# Tuning a nanobody against an acylphosphatase

The target is an acylphosphatase from Candidatus Cloacimonadota, possibly one domain of a longer protein. The site is a helix and the beta strands beside it, approached by a 123-residue nanobody. Every structure and outcome here is computed, with no measured affinity behind it.

Target: MRTLHIIATGIVQGVCFRYFTSYNARQFGIHGYVKNLSNGDVEIIAQGETQNLQPFLEKLKLGPPAARIDDIKIEEDPEQIEYDSFEITY

Starting nanobody: QVQLQESGGGLVQAGGSLRVSCAASGRTSGSYNIAWFRQAPGKEREFLAAMLQGGLRVYGDSVRGRFTISRDYAKNSVDLQLDGLRPEDTAVYYCAAVPTVSIGGPLGGSLYWGQGTQVTVSS

Computed backbone of the complex, before any changes:
């Protein structure tokens, strides 16, 4: 089981990106959260097995129709927090 | 103290294939994310693909579907299989040990770069 810290940059707020992310997280069994940041980026914590994270990440790179994804930054999250759901947070 | 060495470059005709390898040594080779980049003459370095420590693979948009990143446990390397090569793929191919994988922006915080391996694609 792995935890990823993901920052999405571009036109990613106000375009249903958080709902798109939450829907796909639930489809692939990914736990964590998605959150709008004050600088216009979106932060995602995605926790799951590598085989489930792979297709989840591919969906994020596509994004919902109204979004423009300029960059996705991915690193392994060193924190050992276990998530039991996927939430949209604020 | 990670030492990176690229290999597998060469001359190939359009439509052909090459496999480039990034061998890591010095300390645990699985301790870093390994990313592949390329740089053509007069152009900026371009992200191609990355292998995260846990085995997750990330691809750049320009090479989606044509390049495949994998780990070769026998060689202790992270390899990039280059298929469907075109003359515009001609470049020096670099691997790097990186803390954060970024697919669309400037690479920040790279720890180590390899020396590069030349790939030349002719018509």
């Amino acid at each position: 089981m792995r935890t990823l810290h993901i920052i999405a940059t571009g036109i990613v707020q106000g375009v249903c990106f958080r709902y798109f992310t939450s829907y796909n997280a639930r489809q692939f069994g990914i736990h964590g959260y998605v959150k709008n940041l004050s600088n216009g980026d979106v932060e995602i914590i995605a926790q799951g097995e590598t085989q489930n994270l792979q297709p989840f990440l591919e969906k994020l790179k596509l994004g919902p129709p109204a979004a423009r994804i300029d960059d996705i930054k991915i690193e392994e999250d060193p924190e050992q927090i276990e998530y039991d759901s996927f939430e949209i947070t604020y | 103290q990670v030492q990176l060495q690229e290999s597998g470059g060469g001359l190939v005709q359009a439509g052909g294939s090459l496999r480039v390898s990034c061998a890591a040594s010095g300390r645990t080779s699985g301790s870093y994310n390994i990313a592949w980049f390329r740089q053509a003459p007069g152009k900026e370095r371009e992200f191609l693909a990355a292998m995260l420590q846990g085995g997750l693979r990330v691809y750049g948009d320009s090479v989606r579907g044509r390049f495949t990143i994998s780990r070769d446990y026998a060689k202790n390397s992270v390899d990039l299989q280059l298929d469907g090569l075109r003359p515009e793929d001609t470049a020096v191919y670099y691997c790097a040990a990186v803390p954060t994988v970024s697919i669309g922006g400037p690479l920040g915080g790279s720890l180590y770069w390899g020396q590069g391996t030349q790939v030349t694609v002719s018509s």

Numbering runs sequentially along each chain rather than following an antibody scheme. In the starting model, the nanobody's CDR2 lies against the target helix carrying T50, L53, Q54, L57 and K61, while CDR3 runs along the target strand around D71 to E75. Swaps are always in the nanobody, and each design is compared with the baseline, meaning the best design so far.

## The loops along the target strand

The first design combines I103H and G104R in CDR3. I103 rests against target I72 and pairs with its backbone, and both old residues hydrogen-bond through their backbones to target D71. The pair is predicted to bind far worse, and the model cannot place it reliably. Either losing the hydrophobic side chain or crowding the glycine position could disturb the strand pairing.

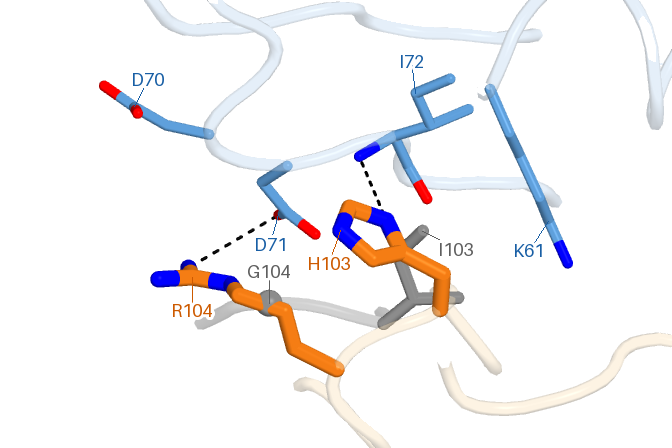
I103H and G104R near target K61, D70, D71 and I72, with old side chains gray, new ones orange and target residues blue. These views use one predicted model apiece and draw its polar contacts as dashes; the description keeps to bonds found in a majority of the models.

Next come G55R in CDR2 and T100D in CDR3. G55 only grazes target T50, while T100 lies against target K73 and E75 and hydrogen-bonds to E75. Predicted binding is far worse, with no trustworthy docked arrangement. An aspartate beside that glutamate could be repelled, although the new arginine may also contribute.

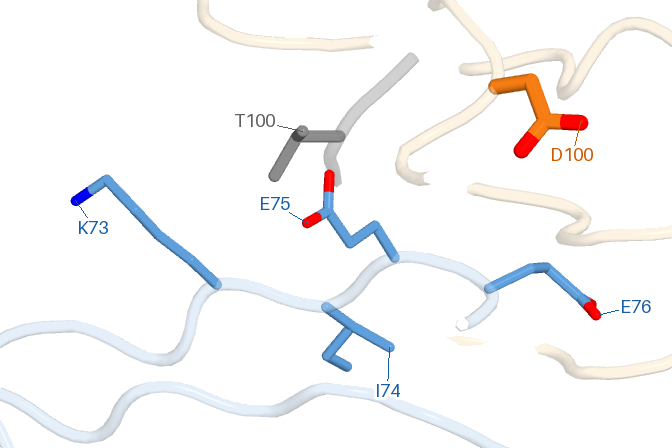
T100D laid onto the earlier design's pose, beside target K73, I74, E75 and E76.

Q53W changes a CDR2 glutamine that brushes target R2 and E76. This swap alone is predicted to bind far worse, and the model finds no dependable position for the nanobody. A large aromatic ring probably suits this charged patch poorly.

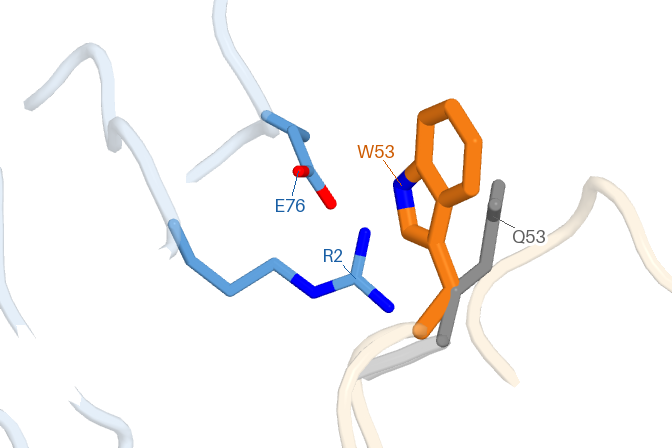
Q53W beside target R2 and E76.

L52W comes with T100V. L52, in CDR2, makes faint contact with target L4, I74 and E76, and T100 has its hydrogen bond to target E75. The design is predicted to bind far worse, and its placement is uncertain. Valine keeps threonine's shape but lacks the hydroxyl, while tryptophan may need more room than is available. Either could be responsible.

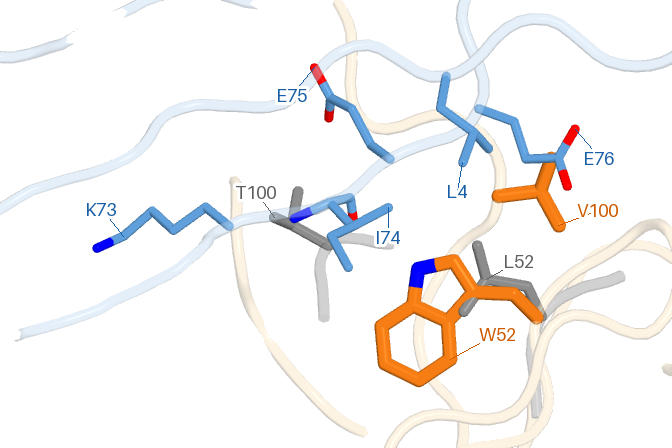
L52W and T100V laid onto the earlier design's pose, near target L4, K73, I74, E75 and E76.

## CDR2 and the helix, with neighboring CDR3 positions

Q53R and G54I alter adjacent CDR2 residues. Q53 is in light contact with target R2 and E76, and the G54 backbone hydrogen-bonds to target T50. Together they are predicted to bind better, and both enter the baseline. R53 forms a salt bridge with target E76, despite sitting near the like charge of target R2. I54 keeps the backbone bond and settles against target R2, while nanobody V58 loses contact with target I74. Charge pairing and added packing could both help, but this comparison cannot separate them.

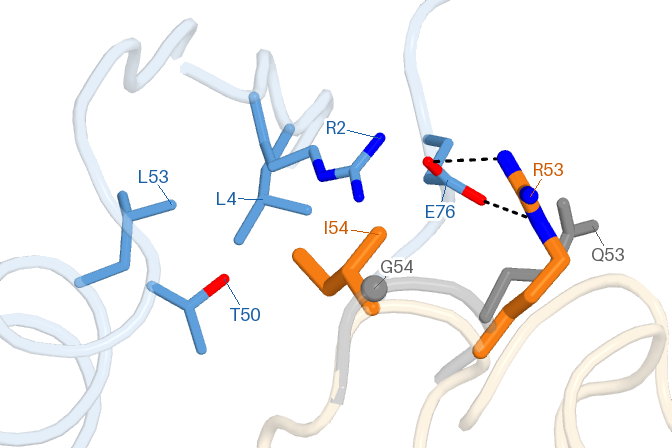
G54I and Q53R among target R2, L4, T50, L53 and E76.

The next design pairs R57T in CDR2 with G104R. Both old residues hydrogen-bond through their backbones, R57 to target Q54 and G104 to target D71. It is predicted to bind far worse. T57 keeps its backbone bond, whereas R104 trades the glycine's bond for contact with target D71 and a hydrogen bond to the target D70 backbone. Nanobody Y59 and I103 also lose their backbone bonds to target K61 and D71, respectively, which suggests that the disturbance spreads beyond the swapped positions.

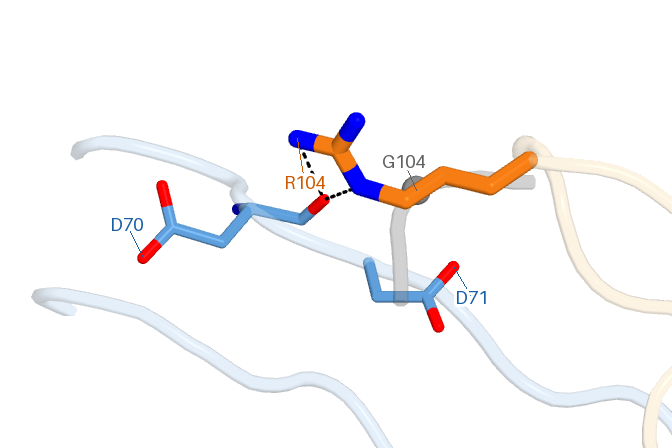
G104R next to target D70 and D71.

R57T is then combined with G109E. R57 has its backbone bond to target Q54, and G109, in CDR3, has no lasting target contact. The prediction is better binding, so both swaps are carried forward. T57 retains the backbone bond and adds a side-chain hydrogen bond to target Q54, while E109 makes no steady contact. The added bond is a plausible reason, though an indirect effect of E109 remains possible. Since R57T is tolerated here, G104R is the likelier cause of the previous loss.

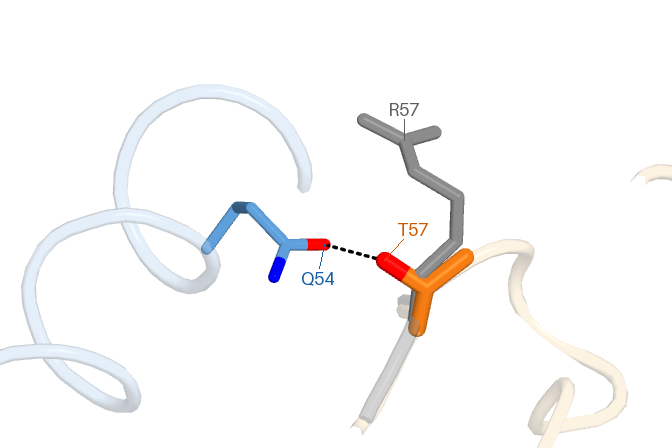
R57T beside target Q54.

R53Y and L107R replace the arginine bridging to target E76 and a CDR3 leucine lying against target K73. This combination is predicted to bind far worse. Y53 only skims target R2 and E76, and R107 scarcely reaches target K73. Losing the salt bridge and putting a positive charge near a lysine could each be costly.

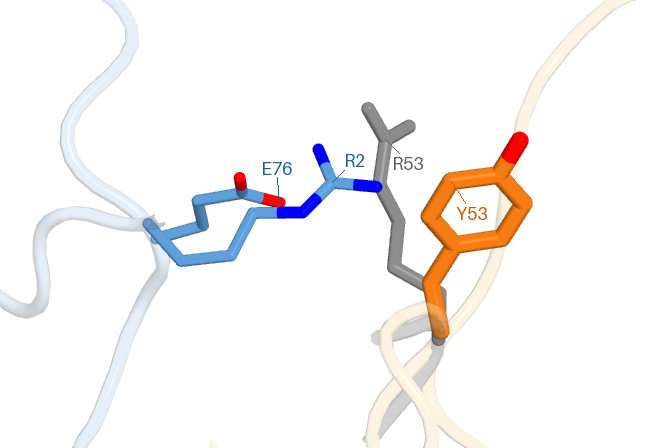
R53Y near target R2 and E76.

P99K replaces a CDR3 proline that makes marginal contact with target E75. It is predicted to bind better and joins the baseline. K99 only brushes target I74 and E75, and nanobody T100 stops packing against E75 while keeping its hydrogen bond. The contacts do not explain the gain. A freer backbone or longer-range attraction to the acidic strand might contribute.

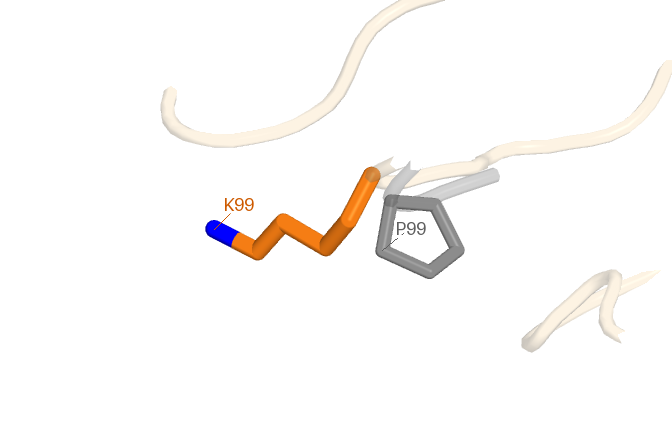
P99K, with no target residue close enough to be drawn.

## The patch around target R2 and E76, and the adjoining surface

R53E reverses the charge of the residue that pairs with target E76 and sits near target R2. On its own, it is predicted to bind worse. The salt bridge is gone, and E53 now faces the like charge of E76. Pairing with that glutamate appears to matter more than avoiding the target's arginine.

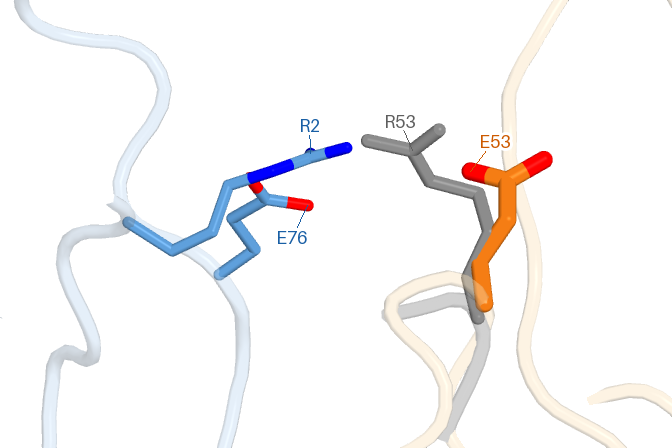
R53E beside target R2 and E76.

I54S changes an isoleucine that now nestles against target R2 and E76, with its backbone bonded to target T50. The serine version is predicted to bind worse. S54 still contacts target R2 and gains backbone and side-chain hydrogen bonds to E76, but gives up the T50 bond and the packing against E76. Nanobody R53 also no longer sits close to R2. The new polar contacts apparently cannot replace the fit of the larger hydrophobic side chain.

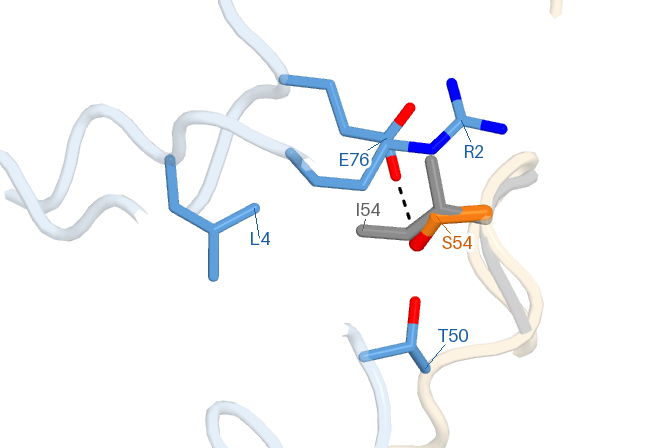
I54S among target R2, L4, T50 and E76.

I54V is tried with G104S. I54 contacts target R2, E76 and T50, and the G104 backbone bonds to target D71. Predicted binding is worse. V54 preserves the isoleucine's contacts, and S104 keeps the backbone bond while adding packing and a side-chain hydrogen bond to D71. Nanobody R53 again loses its proximity to target R2. Nothing in these contacts clearly accounts for the loss, though valine may fill less space or serine may strain a loop shape suited to glycine.

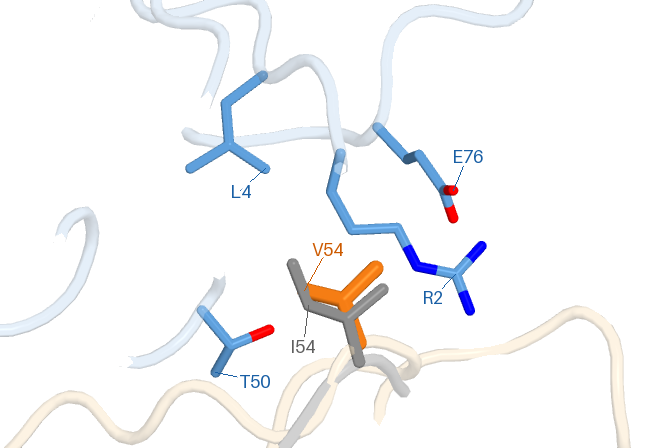
I54V among target R2, L4, T50 and E76.

R53V and L56F change the partner of target E76 and a CDR2 leucine seated among target L4, T50, L53, Q54 and L57. The design is predicted to bind far worse. V53 rests against target R2 with no salt bridge, and F56 instead meets target L57, E58, K61 and I74. Nanobody L52 gains contact with target I74, and nanobody I54 moves from target T50 to target L53 and Q54. Nanobody T57 loses its bonds to target Q54. CDR2 seems to slide along the helix, perhaps pushed by the larger ring, though neither swap is isolated.

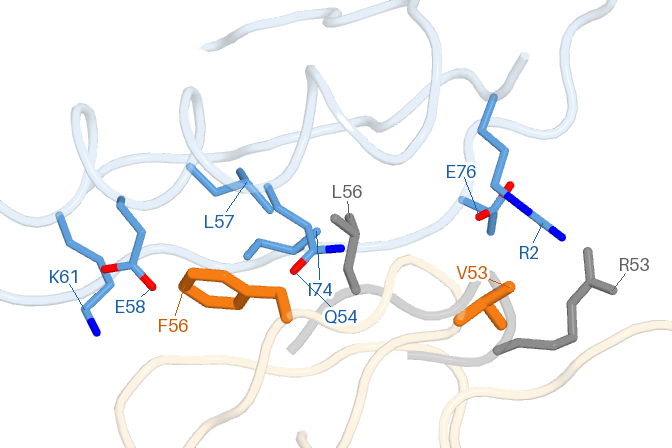
L56F and R53V with target R2, Q54, L57, E58, K61, I74 and E76.

T100F accompanies G104K. T100 touches target K73 and hydrogen-bonds to target E75, while G104 has its backbone bond to target D71. These swaps are predicted to bind far worse. F100 lies against E75, without the hydrogen bond or the K73 contact. K104 keeps the backbone bond and leans on D71 but forms no salt bridge. The missing hydroxyl or extra bulk at either position could be the cause.

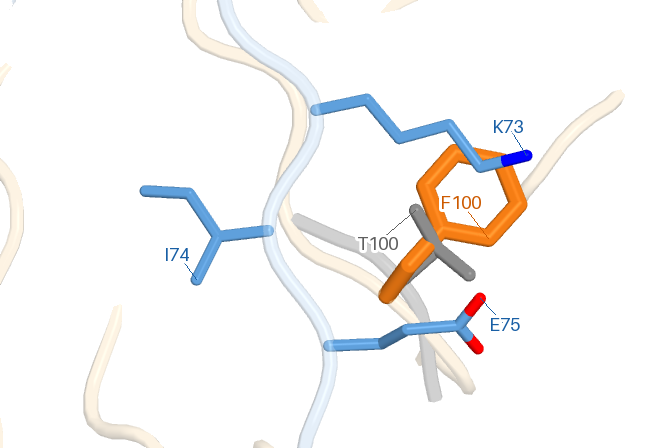
T100F near target K73, I74 and E75.

R53H replaces the arginine that reaches target E76 and lies near target R2. The model predicts worse binding, and H53 makes only glancing contact with E76. Histidine is shorter and mostly uncharged at neutral pH, so it probably cannot reproduce the salt bridge.

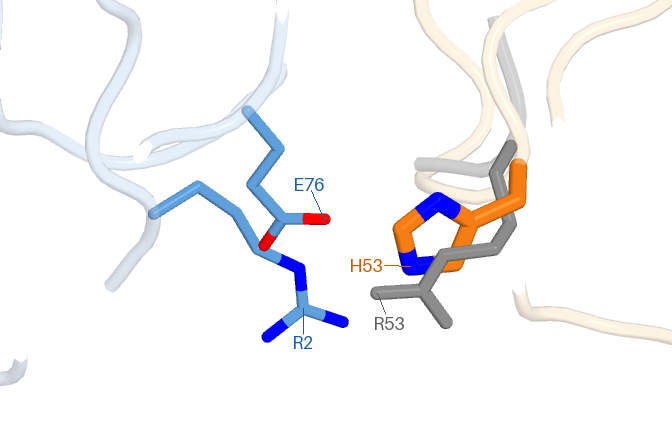
R53H beside target R2 and E76.

I54S is also paired with T100Y. I54 sits against target R2 and E76 and bonds to target T50, while T100 contacts target K73 and E75. This design is predicted to bind far worse. S54 repeats its earlier contacts, and Y100 lies against both K73 and E75 and keeps a hydrogen bond to E75. Because I54S alone causes a smaller predicted loss, tyrosine appears to add a penalty. Position 100 may need compactness as well as a hydroxyl.

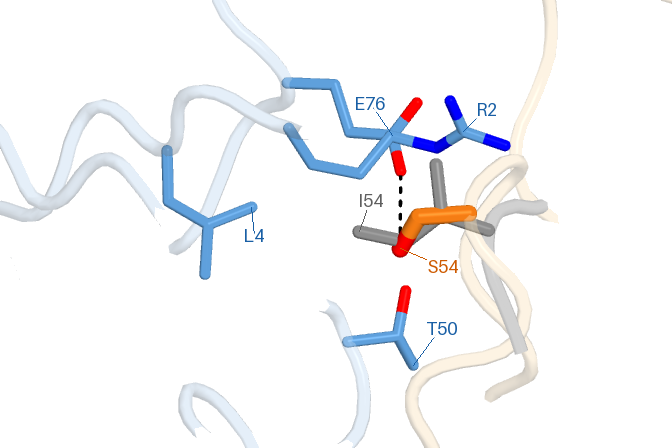
I54S with target R2, L4, T50 and E76.

## What this target wants from a binder

The best design carries Q53R, G54I, R57T, P99K and G109E. It is predicted to bind far better than the starting nanobody, and its modelled interface is confident.

Final nanobody: QVQLQESGGGLVQAGGSLRVSCAASGRTSGSYNIAWFRQAPGKEREFLAAMLRIGLTVYGDSVRGRFTISRDYAKNSVDLQLDGLRPEDTAVYYCAAVKTVSIGGPLGESLYWGQGTQVTVSS

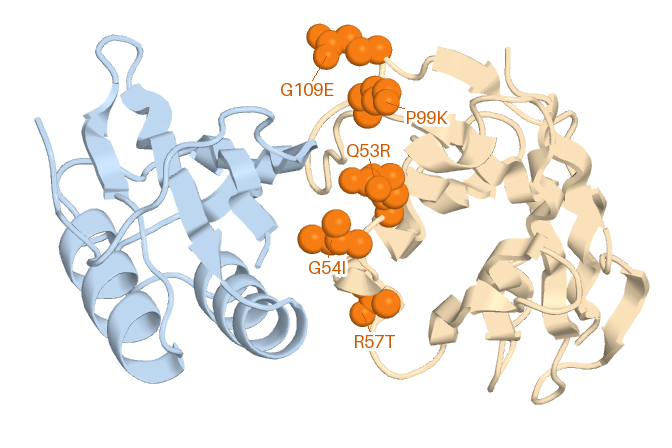
The whole final complex, with the target pale blue, the nanobody pale orange and side chains that differ from the start shown as orange spheres.

In CDR2, the predictions favor a long, positive side chain at 53 to reach target E76, and hydrophobic isoleucine at 54 against target R2 and E76. They also favor keeping leucine at 56, seated on the helix, with threonine at 57 bonding to target Q54. Support for those last two comes only from paired swaps. The backbone of nanobody Y59 adds a bond to target K61.

In CDR3, much of the modelled grip comes from the backbone. Nanobody V101 and I103 pair with target I74 and I72, and nanobody residues 102 to 105 hydrogen-bond to target D71. The predictions favor preserving this stretch, with compact threonine at 100 bonding to target E75 and glycine at 104, although neither is swapped alone. Lysine at 99 is favored for unclear reasons, and the separate effect of glutamate at 109 is unknown.

The predictions argue against aromatic or acidic residues at nanobody position 53, serine at 54, and probably bulky side chains at 56, 100 and 104. Extra hydrogen bonds do not guarantee better predicted binding, so judge a swap by what it displaces as well as what it adds.